The target is an SCP2 domain-containing protein from an Actinomycetes bacterium.

Target sequence: MPAYLSPAWFTEADALLRSSETMSAQSQGVQLVLEQRVGESDSATVWHVRFADGVVSMAAGPADSADVVFVSDTATAEGIRDGSLSAQAAFIAGDLRVEGSINALLEHAEMFAALTDVLGPLR

Starting antibody Fv, numbered sequentially along each chain: VH: EVQLLESGGGLVQPGGSLRLSCAASGFTFNILAMAWVRQAPGKGLEWVSRIFRVNGETHYADSVKGRFTISRDNSKNTLYLQMNSLRAEDTAVYYCAGEGFELQVIGGSLSSLGFAHWGQGTLVTVSS VL: DIQMTQSPSSLSASVGDRVTITCRASQSVRSLLAWYQQKPGKAPKLLIYKASTLQTGVPSRFSGSGSGTEFSLTISGLQPDDFATYYCQQYRGDSYTFGQGTKVEIK

Predicted structure:
Amino acid sequence: MPAYLSPAWFTEADALLRSSETMSAQSQGVQLVLEQRVGESDSATVWHVRFADGVVSMAAGPADSADVVFVSDTATAEGIRDGSLSAQAAFIAGDLRVEGSINALLEHAEMFAALTDVLGPLR
Amino acid sequence: EVQLLESGGGLVQPGGSLRLSCAASGFTFNILAMAWVRQAPGKGLEWVSRIFRVNGETHYADSVKGRFTISRDNSKNTLYLQMNSLRAEDTAVYYCAGEGFELQVIGGSLSSLGFAHWGQGTLVTVSS
Amino acid sequence: DIQMTQSPSSLSASVGDRVTITCRASQSVRSLLAWYQQKPGKAPKLLIYKASTLQTGVPSRFSGSGSGTEFSLTISGLQPDDFATYYCQQYRGDSYTFGQGTKVEIK
């Protein structure tokens, strides 16, 4: 298992997404970029997922343009990952922020849930 | 447990104004958005407006756009509906509702769970 | 706006019956559909969300199915507590709409 958010982790995540028939089916007709940012300014870990009409990919670094961005500091992200913090509570409190379209997330909730499941082996 | 309590209903003349309040209490961190849903006497449910808790983004049914304004005060866990230029067809029981959600950060999955929380409603009567 | 049409508008049934209520959307709502139960003088109660997921505390005799534009709510083994009006509701996008309701009455 590669370390979470390591270069190897991103390589394996990208391969899982690109080869997933579920992701291909769920992303038909969708053009959307989801970006995630964890940490402070210069030391933030940034990556993005691109949904492009049946092709889904992940890459380290910021996207040229993102439709939705998740933002948190390292302590919040670690607490959510290890279960010591509620993601829902952090979101409501503003410790986990969503920039861009909340409705884009809600409209495509099935697609994003499938993304979570496809990445399950790397959790 | 989440509890929702509406207030501010009453009798008002056509063209008048009224402000509804909805006080929320309990564990409200599971609520994504607050909404108003109304029901005219003997009729079905009609969604009126929604406001997201985190960013204050609002949406309205066409029947109320330009006349009604939804707002919130997160520090008091209170939702408001300012109703202006009231018409007879606005006569209804107005329910406050809370939209539940689930969130999975790794996949960016934000899912609505529908209106899981409801108040008991407050009656607005628009009549001469 | 996405229009929601329920069928039938009312039905009569006996305790123990299996009843099915249908809901049709004017355009796809994917699985973003909920079912509510409402008794006279009471607020609606959420039964089902995401088309088929049972809300906590709702009896397992309720089930939902469908996706896209056609959905159903089934009550298997109708109980006295189930005589009420049922509404479907789509929640895709910025504007939500309810069906017109289905009244389930005792035969």

All structures and binding effects described here are computed predictions, not measurements.

The first mutant combines VH Glu57→Asp, VH Ile106→Asp and VL Asp94→Glu, and its predicted affinity is essentially unchanged. VH Asp106, in CDR-H3, keeps the hydrogen bond to target Gln36, which uses the binder's backbone and so can survive a change of side chain. VH position 57 loses a faint contact with target Asn103, while the longer VL Glu94 settles against that residue. The starting design remains the incumbent.

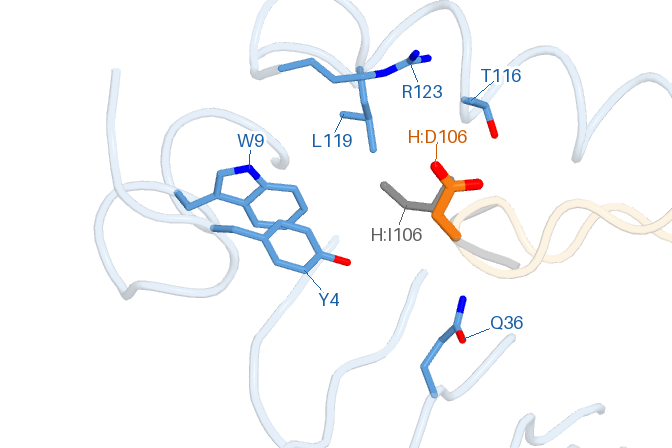
VH Ile106→Asp near target Gln36, Leu119 and Arg123, with the old side chain gray, the new one orange and target residues blue. Dashes in these pictures mark polar contacts in a single prediction; the text counts only contacts that most of the models share.

VH Ser109→Gly, in CDR-H3, is predicted to weaken binding. Serine rests against target Phe112, whereas glycine only grazes it and may also loosen the loop. The salt bridge from VL Arg30 to target Glu107 disappears too.

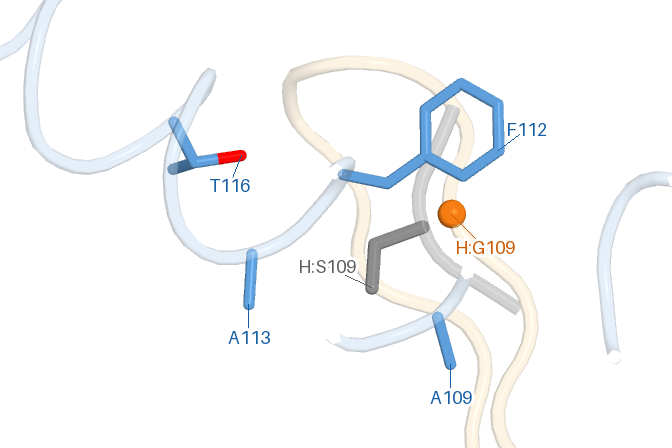
VH Ser109→Gly beside target Ala109, Phe112 and Ala113.

With VH Val54→Pro, in CDR-H2, computed binding holds steady. Proline preserves valine's nonpolar contacts with target Phe91 and Ile92 and adds Ile102, but VL Leu32 leaves target Glu107. Gains and losses may cancel, and valine stays.

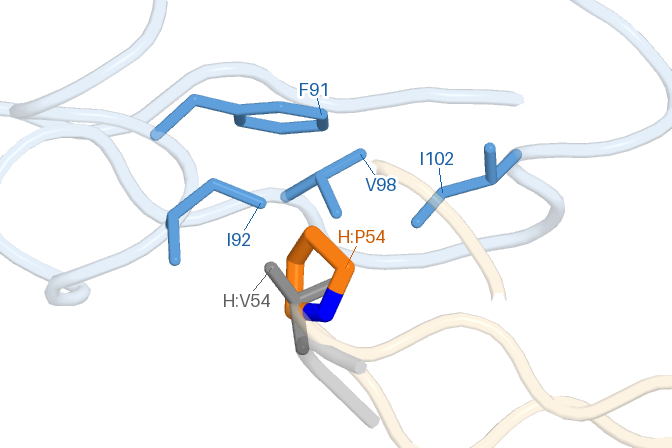
VH Val54→Pro with target Phe91, Ile92 and Ile102.

VH Ile106→Leu is expected to enhance affinity. The backbone bond to target Gln36 persists, and the side chain now lies against target Leu119 and Arg123. Leucine branches farther from the backbone than isoleucine, which probably helps it reach this surface. This mutant becomes the incumbent.

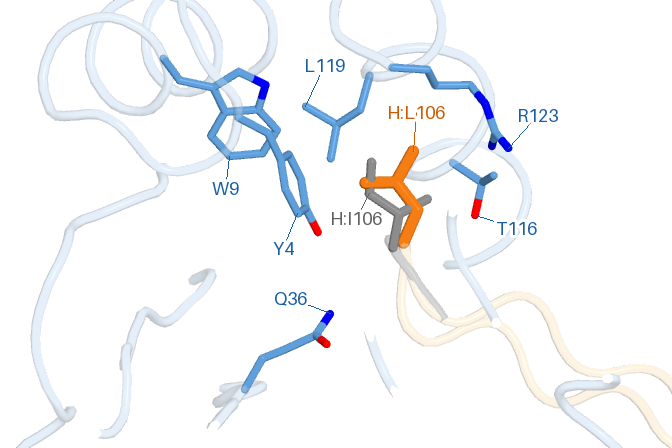
VH Ile106→Leu among target Gln36, Leu119 and Arg123.

For VH Phe29→Ser, in CDR-H1, predicted affinity is lower. Both side chains touch target Ala89, and VL Leu32 again slips off target Glu107, but the contacts offer no clear explanation.

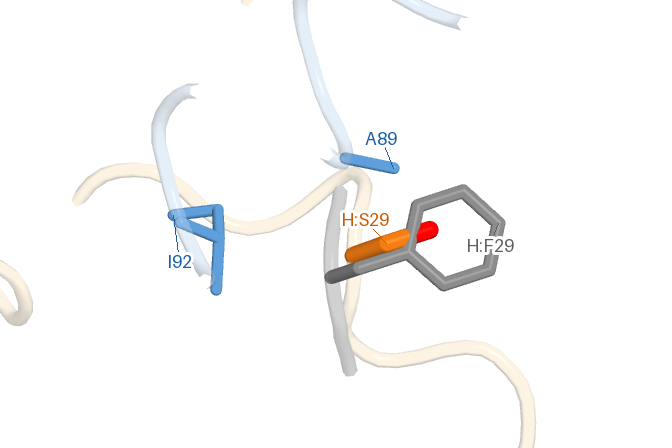
VH Phe29→Ser near target Ala89 and Ile92.

VL Leu32→Phe, in CDR-L1, leaves computed binding about where it was. The ring extends the contact from target Glu107 to target Leu106, while VH Leu32 loses target Phe91, perhaps offsetting the gain. The incumbent stands.

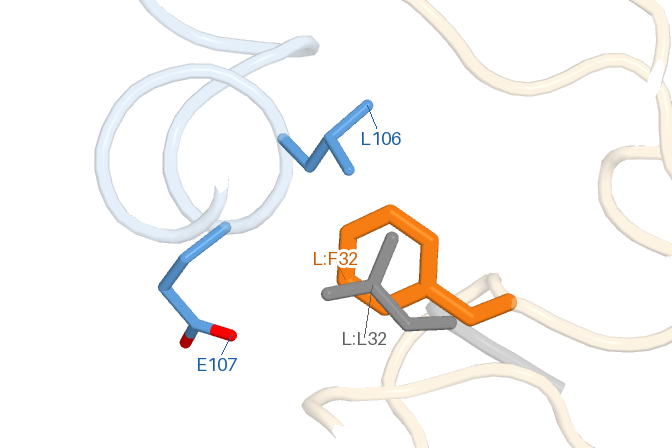
VL Leu32→Phe beside target Leu106 and Glu107.

Together, VH Phe29→His, VH Phe101→Tyr and VH Leu106→Val are predicted to weaken binding sharply. The histidine moves from target Ala89 to Ile92. The tyrosine keeps phenylalanine's packing against target Gln88, Phe91 and Ile92 but loses the backbone bond to Gln88. The short valine gives up target Gln36 and Leu119 and only brushes Arg123, a plausible cost, though no replacement can be blamed individually.

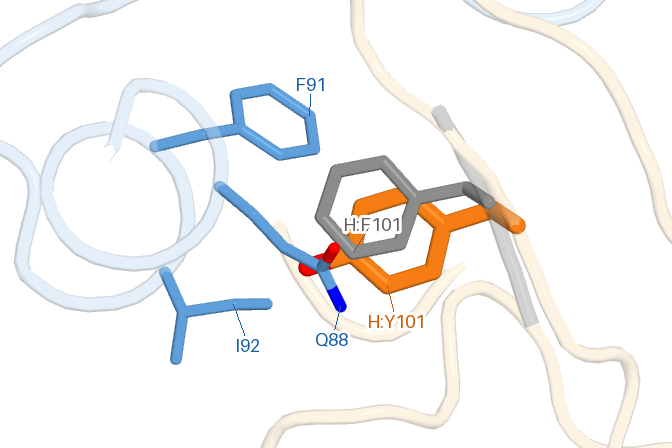
VH Phe101→Tyr with target Gln88, Phe91 and Ile92.

VH Ser109→Asp is expected to reduce affinity. Serine's packing against target Phe112 gives way to glancing contacts with Phe112 and Thr116. A carboxylate is costly to strip of water, and this largely nonpolar helix face probably offers little in return.

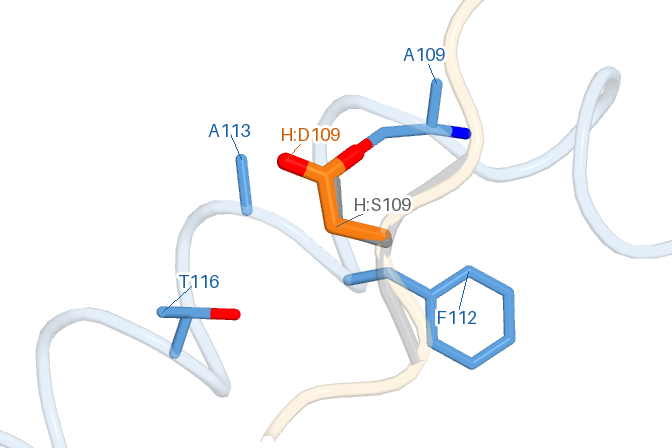
VH Ser109→Asp facing target Phe112, Ala113 and Thr116.

Computed binding goes down steeply with VH Arg50→His, VH Asn55→Val and VH Leu110→Phe. In CDR-H2, histidine loses arginine's hydrogen bond to target Asn103, while valine firms up a marginal contact with target Ile102. In CDR-H3, phenylalanine keeps target Leu105, leaves Leu106 and reaches Phe70, Phe91, Val98 and Ile102. The backbone bond from VH Phe101 to target Gln88 also breaks, so the ring may be displacing its neighbors, but the three effects cannot be separated.

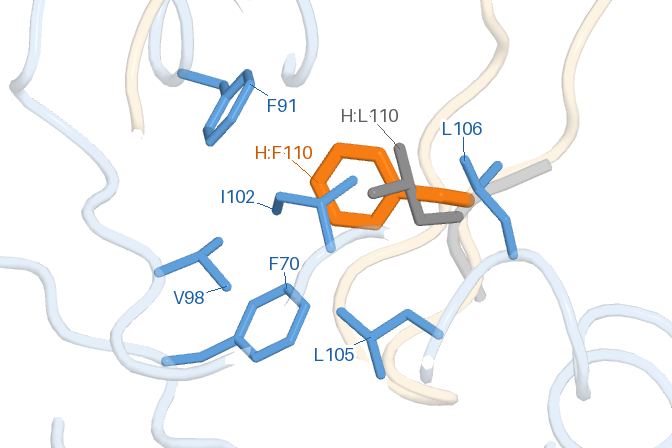
VH Leu110→Phe among target Phe70, Phe91, Ile102 and Leu105.

The next mutant carries VH Phe29→Ser, VH Phe52→Leu and VL Leu32→Phe, and its predicted affinity is higher. The serine still touches target Ala89, and the new VL ring still meets target Glu107. VH Leu52, in CDR-H2, retains target Ile102 but releases Asn103 and Leu106, and VH Glu57 takes over from VH Arg50 in hydrogen bonding to target Asn103. Neither the serine nor the VL ring helped alone, which suggests that the leucine or the combination is responsible. All three enter the incumbent.

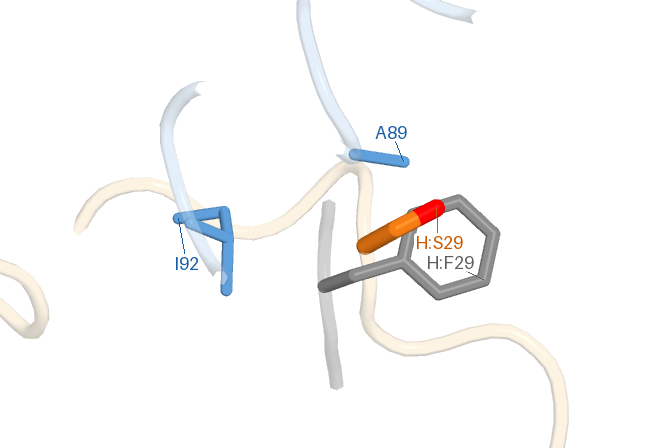
VH Phe29→Ser next to target Ala89 and Ile92.

VH Ser109→Met is predicted to strengthen binding. Where serine packed only against target Phe112, methionine spans target Ala109, Phe112 and Ala113. Nearby, VH Gln104 gains a hydrogen bond to target Thr116, and VH Leu106 also closes on that threonine. A long, flexible, nonpolar side chain seems to cover this helix face as glycine and aspartate could not. The methionine is carried forward.

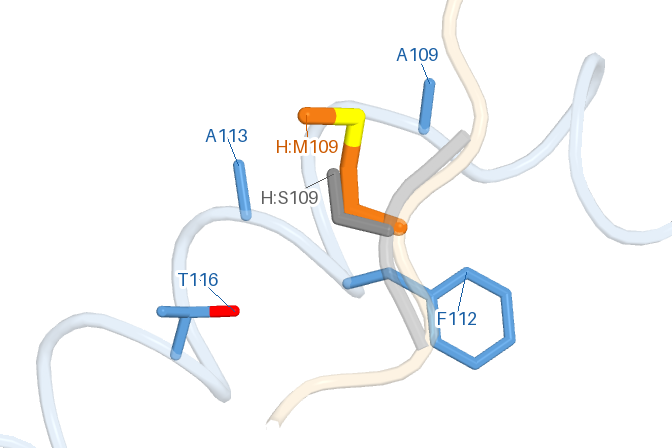
VH Ser109→Met along target Ala109, Phe112 and Ala113.

With VL Arg30→Tyr, in CDR-L1, computed binding goes down. Arginine forms a salt bridge with target Glu107 and a hydrogen bond to its backbone, whereas the uncharged tyrosine finds no lasting partner. A new bond from VL Ser31 to target Glu110 apparently does not compensate.

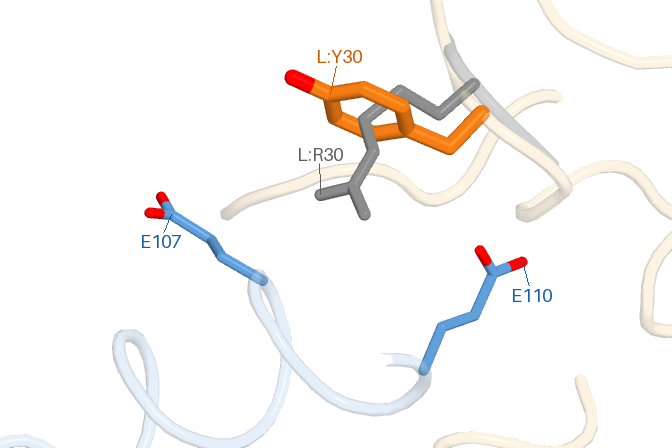
VL Arg30→Tyr near target Glu107 and Glu110.

VH Gly108→Glu, in CDR-H3, is expected to reduce affinity greatly. Glycine sits in light contact with target Leu34, Gln36, Phe70, Leu105 and Phe112. Glutamate hydrogen bonds to target Gln36 and Thr116 and packs against Phe112, but VH Val54 and VH Phe101 both lose target Ile92. Forcing a charged side chain into this tight, mostly hydrophobic space probably costs more than the new bonds repay.

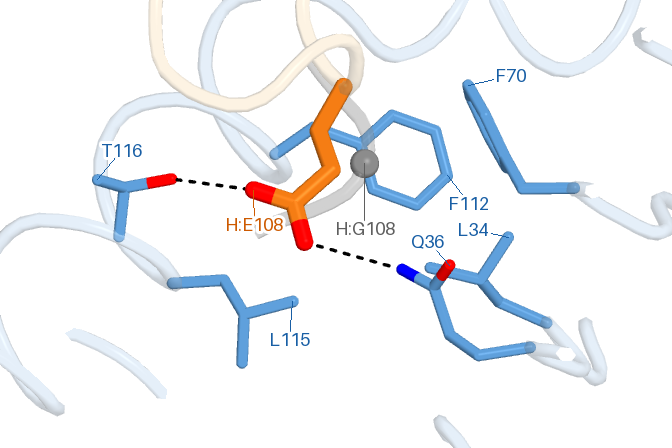
VH Gly108→Glu among target Leu34, Gln36, Phe70, Phe112 and Thr116.

Predicted affinity is much lower for VH Leu52→Phe, VH Glu102→Ser and VH Met109→Ala. The phenylalanine regains target Asn103 and Leu106, and the serine skims target Gln88, where glutamate had no stable contact. Alanine keeps only Ala113 of methionine's target partners, and the bond from VH Gln104 to target Thr116 is lost. This fits a need for length at VH position 109, although the other replacements may contribute.

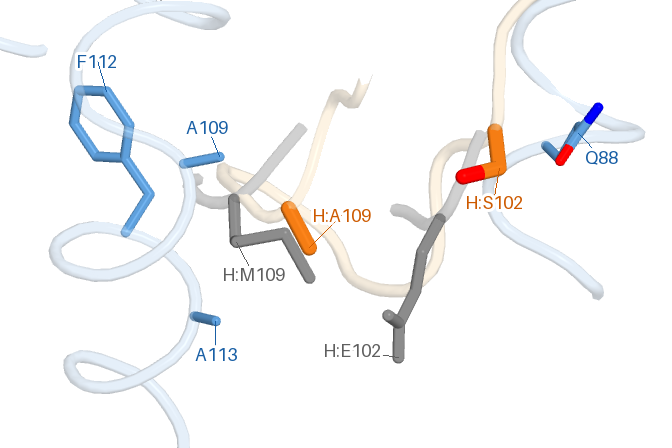
VH Met109→Ala and VH Glu102→Ser with target Gln88, Ala109, Phe112 and Ala113.

VH Ser29→Gly has no appreciable effect on computed binding. Serine's contact with target Ala89 fades to light touches on Gln88, Ala89 and Ile92, suggesting that this side chain contributes little. The incumbent keeps its serine.

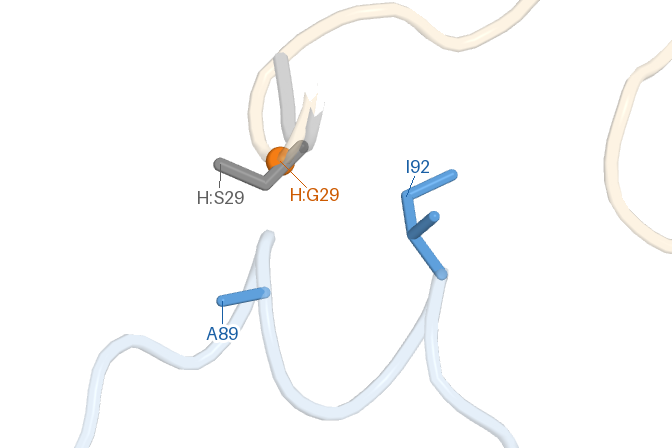
VH Ser29→Gly near target Ala89 and Ile92.

Three CDR-H3 replacements, VH Leu103→Val, VH Gln104→Tyr and VH Leu106→Met, are predicted to weaken binding markedly. Valine gains a backbone bond to target Gln88 but no longer reaches Phe70, and tyrosine abandons target Thr116. Methionine retains target Thr116 and Leu119 but loses Trp9 and Arg123. The backbone bonds from VH positions 105 and 106 to target Gln36 both vanish, so the loop as a whole appears less well seated.

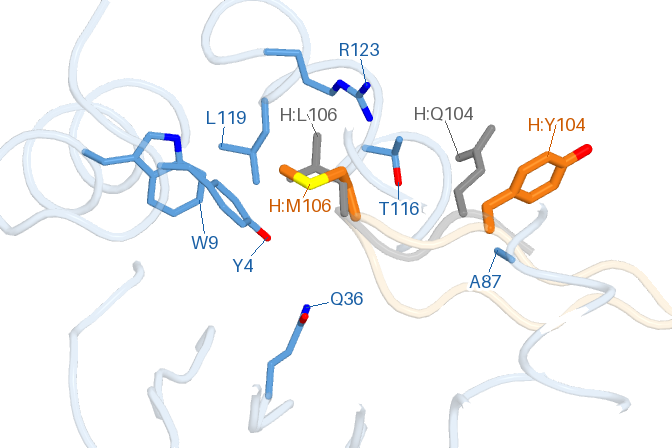
VH Leu106→Met and VH Gln104→Tyr with target Trp9, Gln36, Ala87, Thr116, Leu119 and Arg123.

On its own, VH Leu110→Phe is expected to reduce affinity. The ring keeps leucine's contacts with target Phe91, Leu105 and Leu106 and adds Phe70, Val98 and Ile102, yet VH Gln104 and VH Leu106 stop packing against target Thr116. The extra bulk probably shifts the loop, in keeping with the earlier mutant that carried this ring.

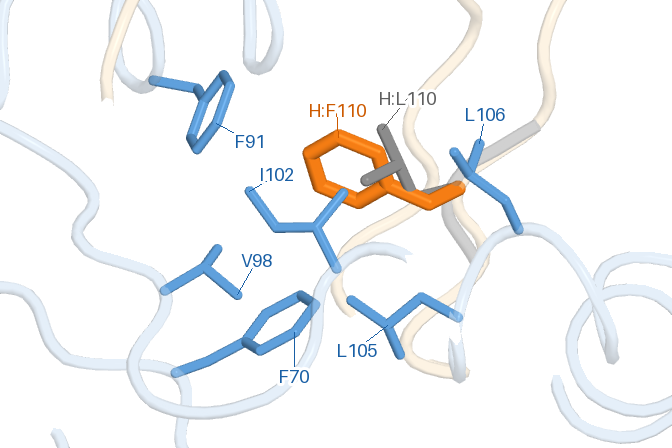
VH Leu110→Phe with target Phe70, Phe91, Val98, Ile102, Leu105 and Leu106.

The best design overall carries VH Phe29→Ser, VH Phe52→Leu, VH Ile106→Leu, VH Ser109→Met and VL Leu32→Phe. Its interface is modelled with confidence, and its predicted affinity is far higher than that of the starting Fv.

Final sequence: VH: EVQLLESGGGLVQPGGSLRLSCAASGFTSNILAMAWVRQAPGKGLEWVSRILRVNGETHYADSVKGRFTISRDNSKNTLYLQMNSLRAEDTAVYYCAGEGFELQVLGGMLSSLGFAHWGQGTLVTVSS VL: DIQMTQSPSSLSASVGDRVTITCRASQSVRSFLAWYQQKPGKAPKLLIYKASTLQTGVPSRFSGSGSGTEFSLTISGLQPDDFATYYCQQYRGDSYTFGQGTKVEIK

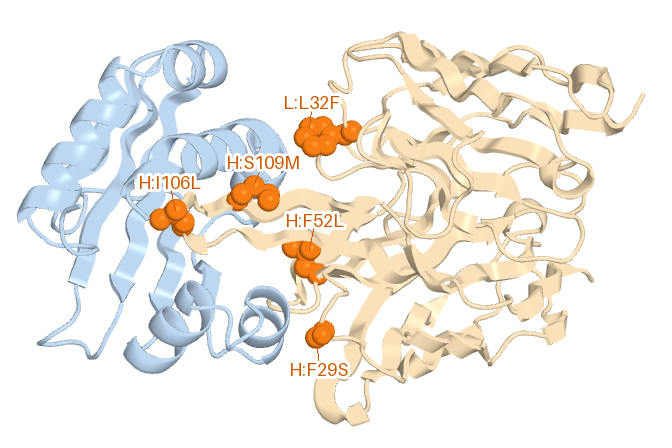
The whole final complex, with the target pale blue, the binder pale orange and side chains that differ from the start as orange spheres.

Against this target, the predictions favor a CDR-H3 that fits the hydrophobic surface closely while its backbone hydrogen bonds to target Gln36 and Thr116. The clearest preferences are leucine at VH 106, against target Trp9, Leu119 and Arg123, and a long nonpolar side chain such as methionine at VH 109, across target Ala109, Phe112 and Ala113. VH Phe101, VH Leu103 and VH Leu110 cover the region around target Phe91, and VH Gln104 bonds to target Thr116, though of these only position 110 was varied alone.

Around that core, the predictions favor a positive charge at VL 30, joining VL Arg92 at target Glu107. Leucine at VH 52, against target Ile102, is supported only in combination with VH Ser29 and VL Phe32. They argue against replacing VH Gly108 with a bulky acid, placing glycine or aspartate at VH 109, and enlarging VH Leu110 to phenylalanine, since added contacts seem to help only when the rest of the loop stays seated.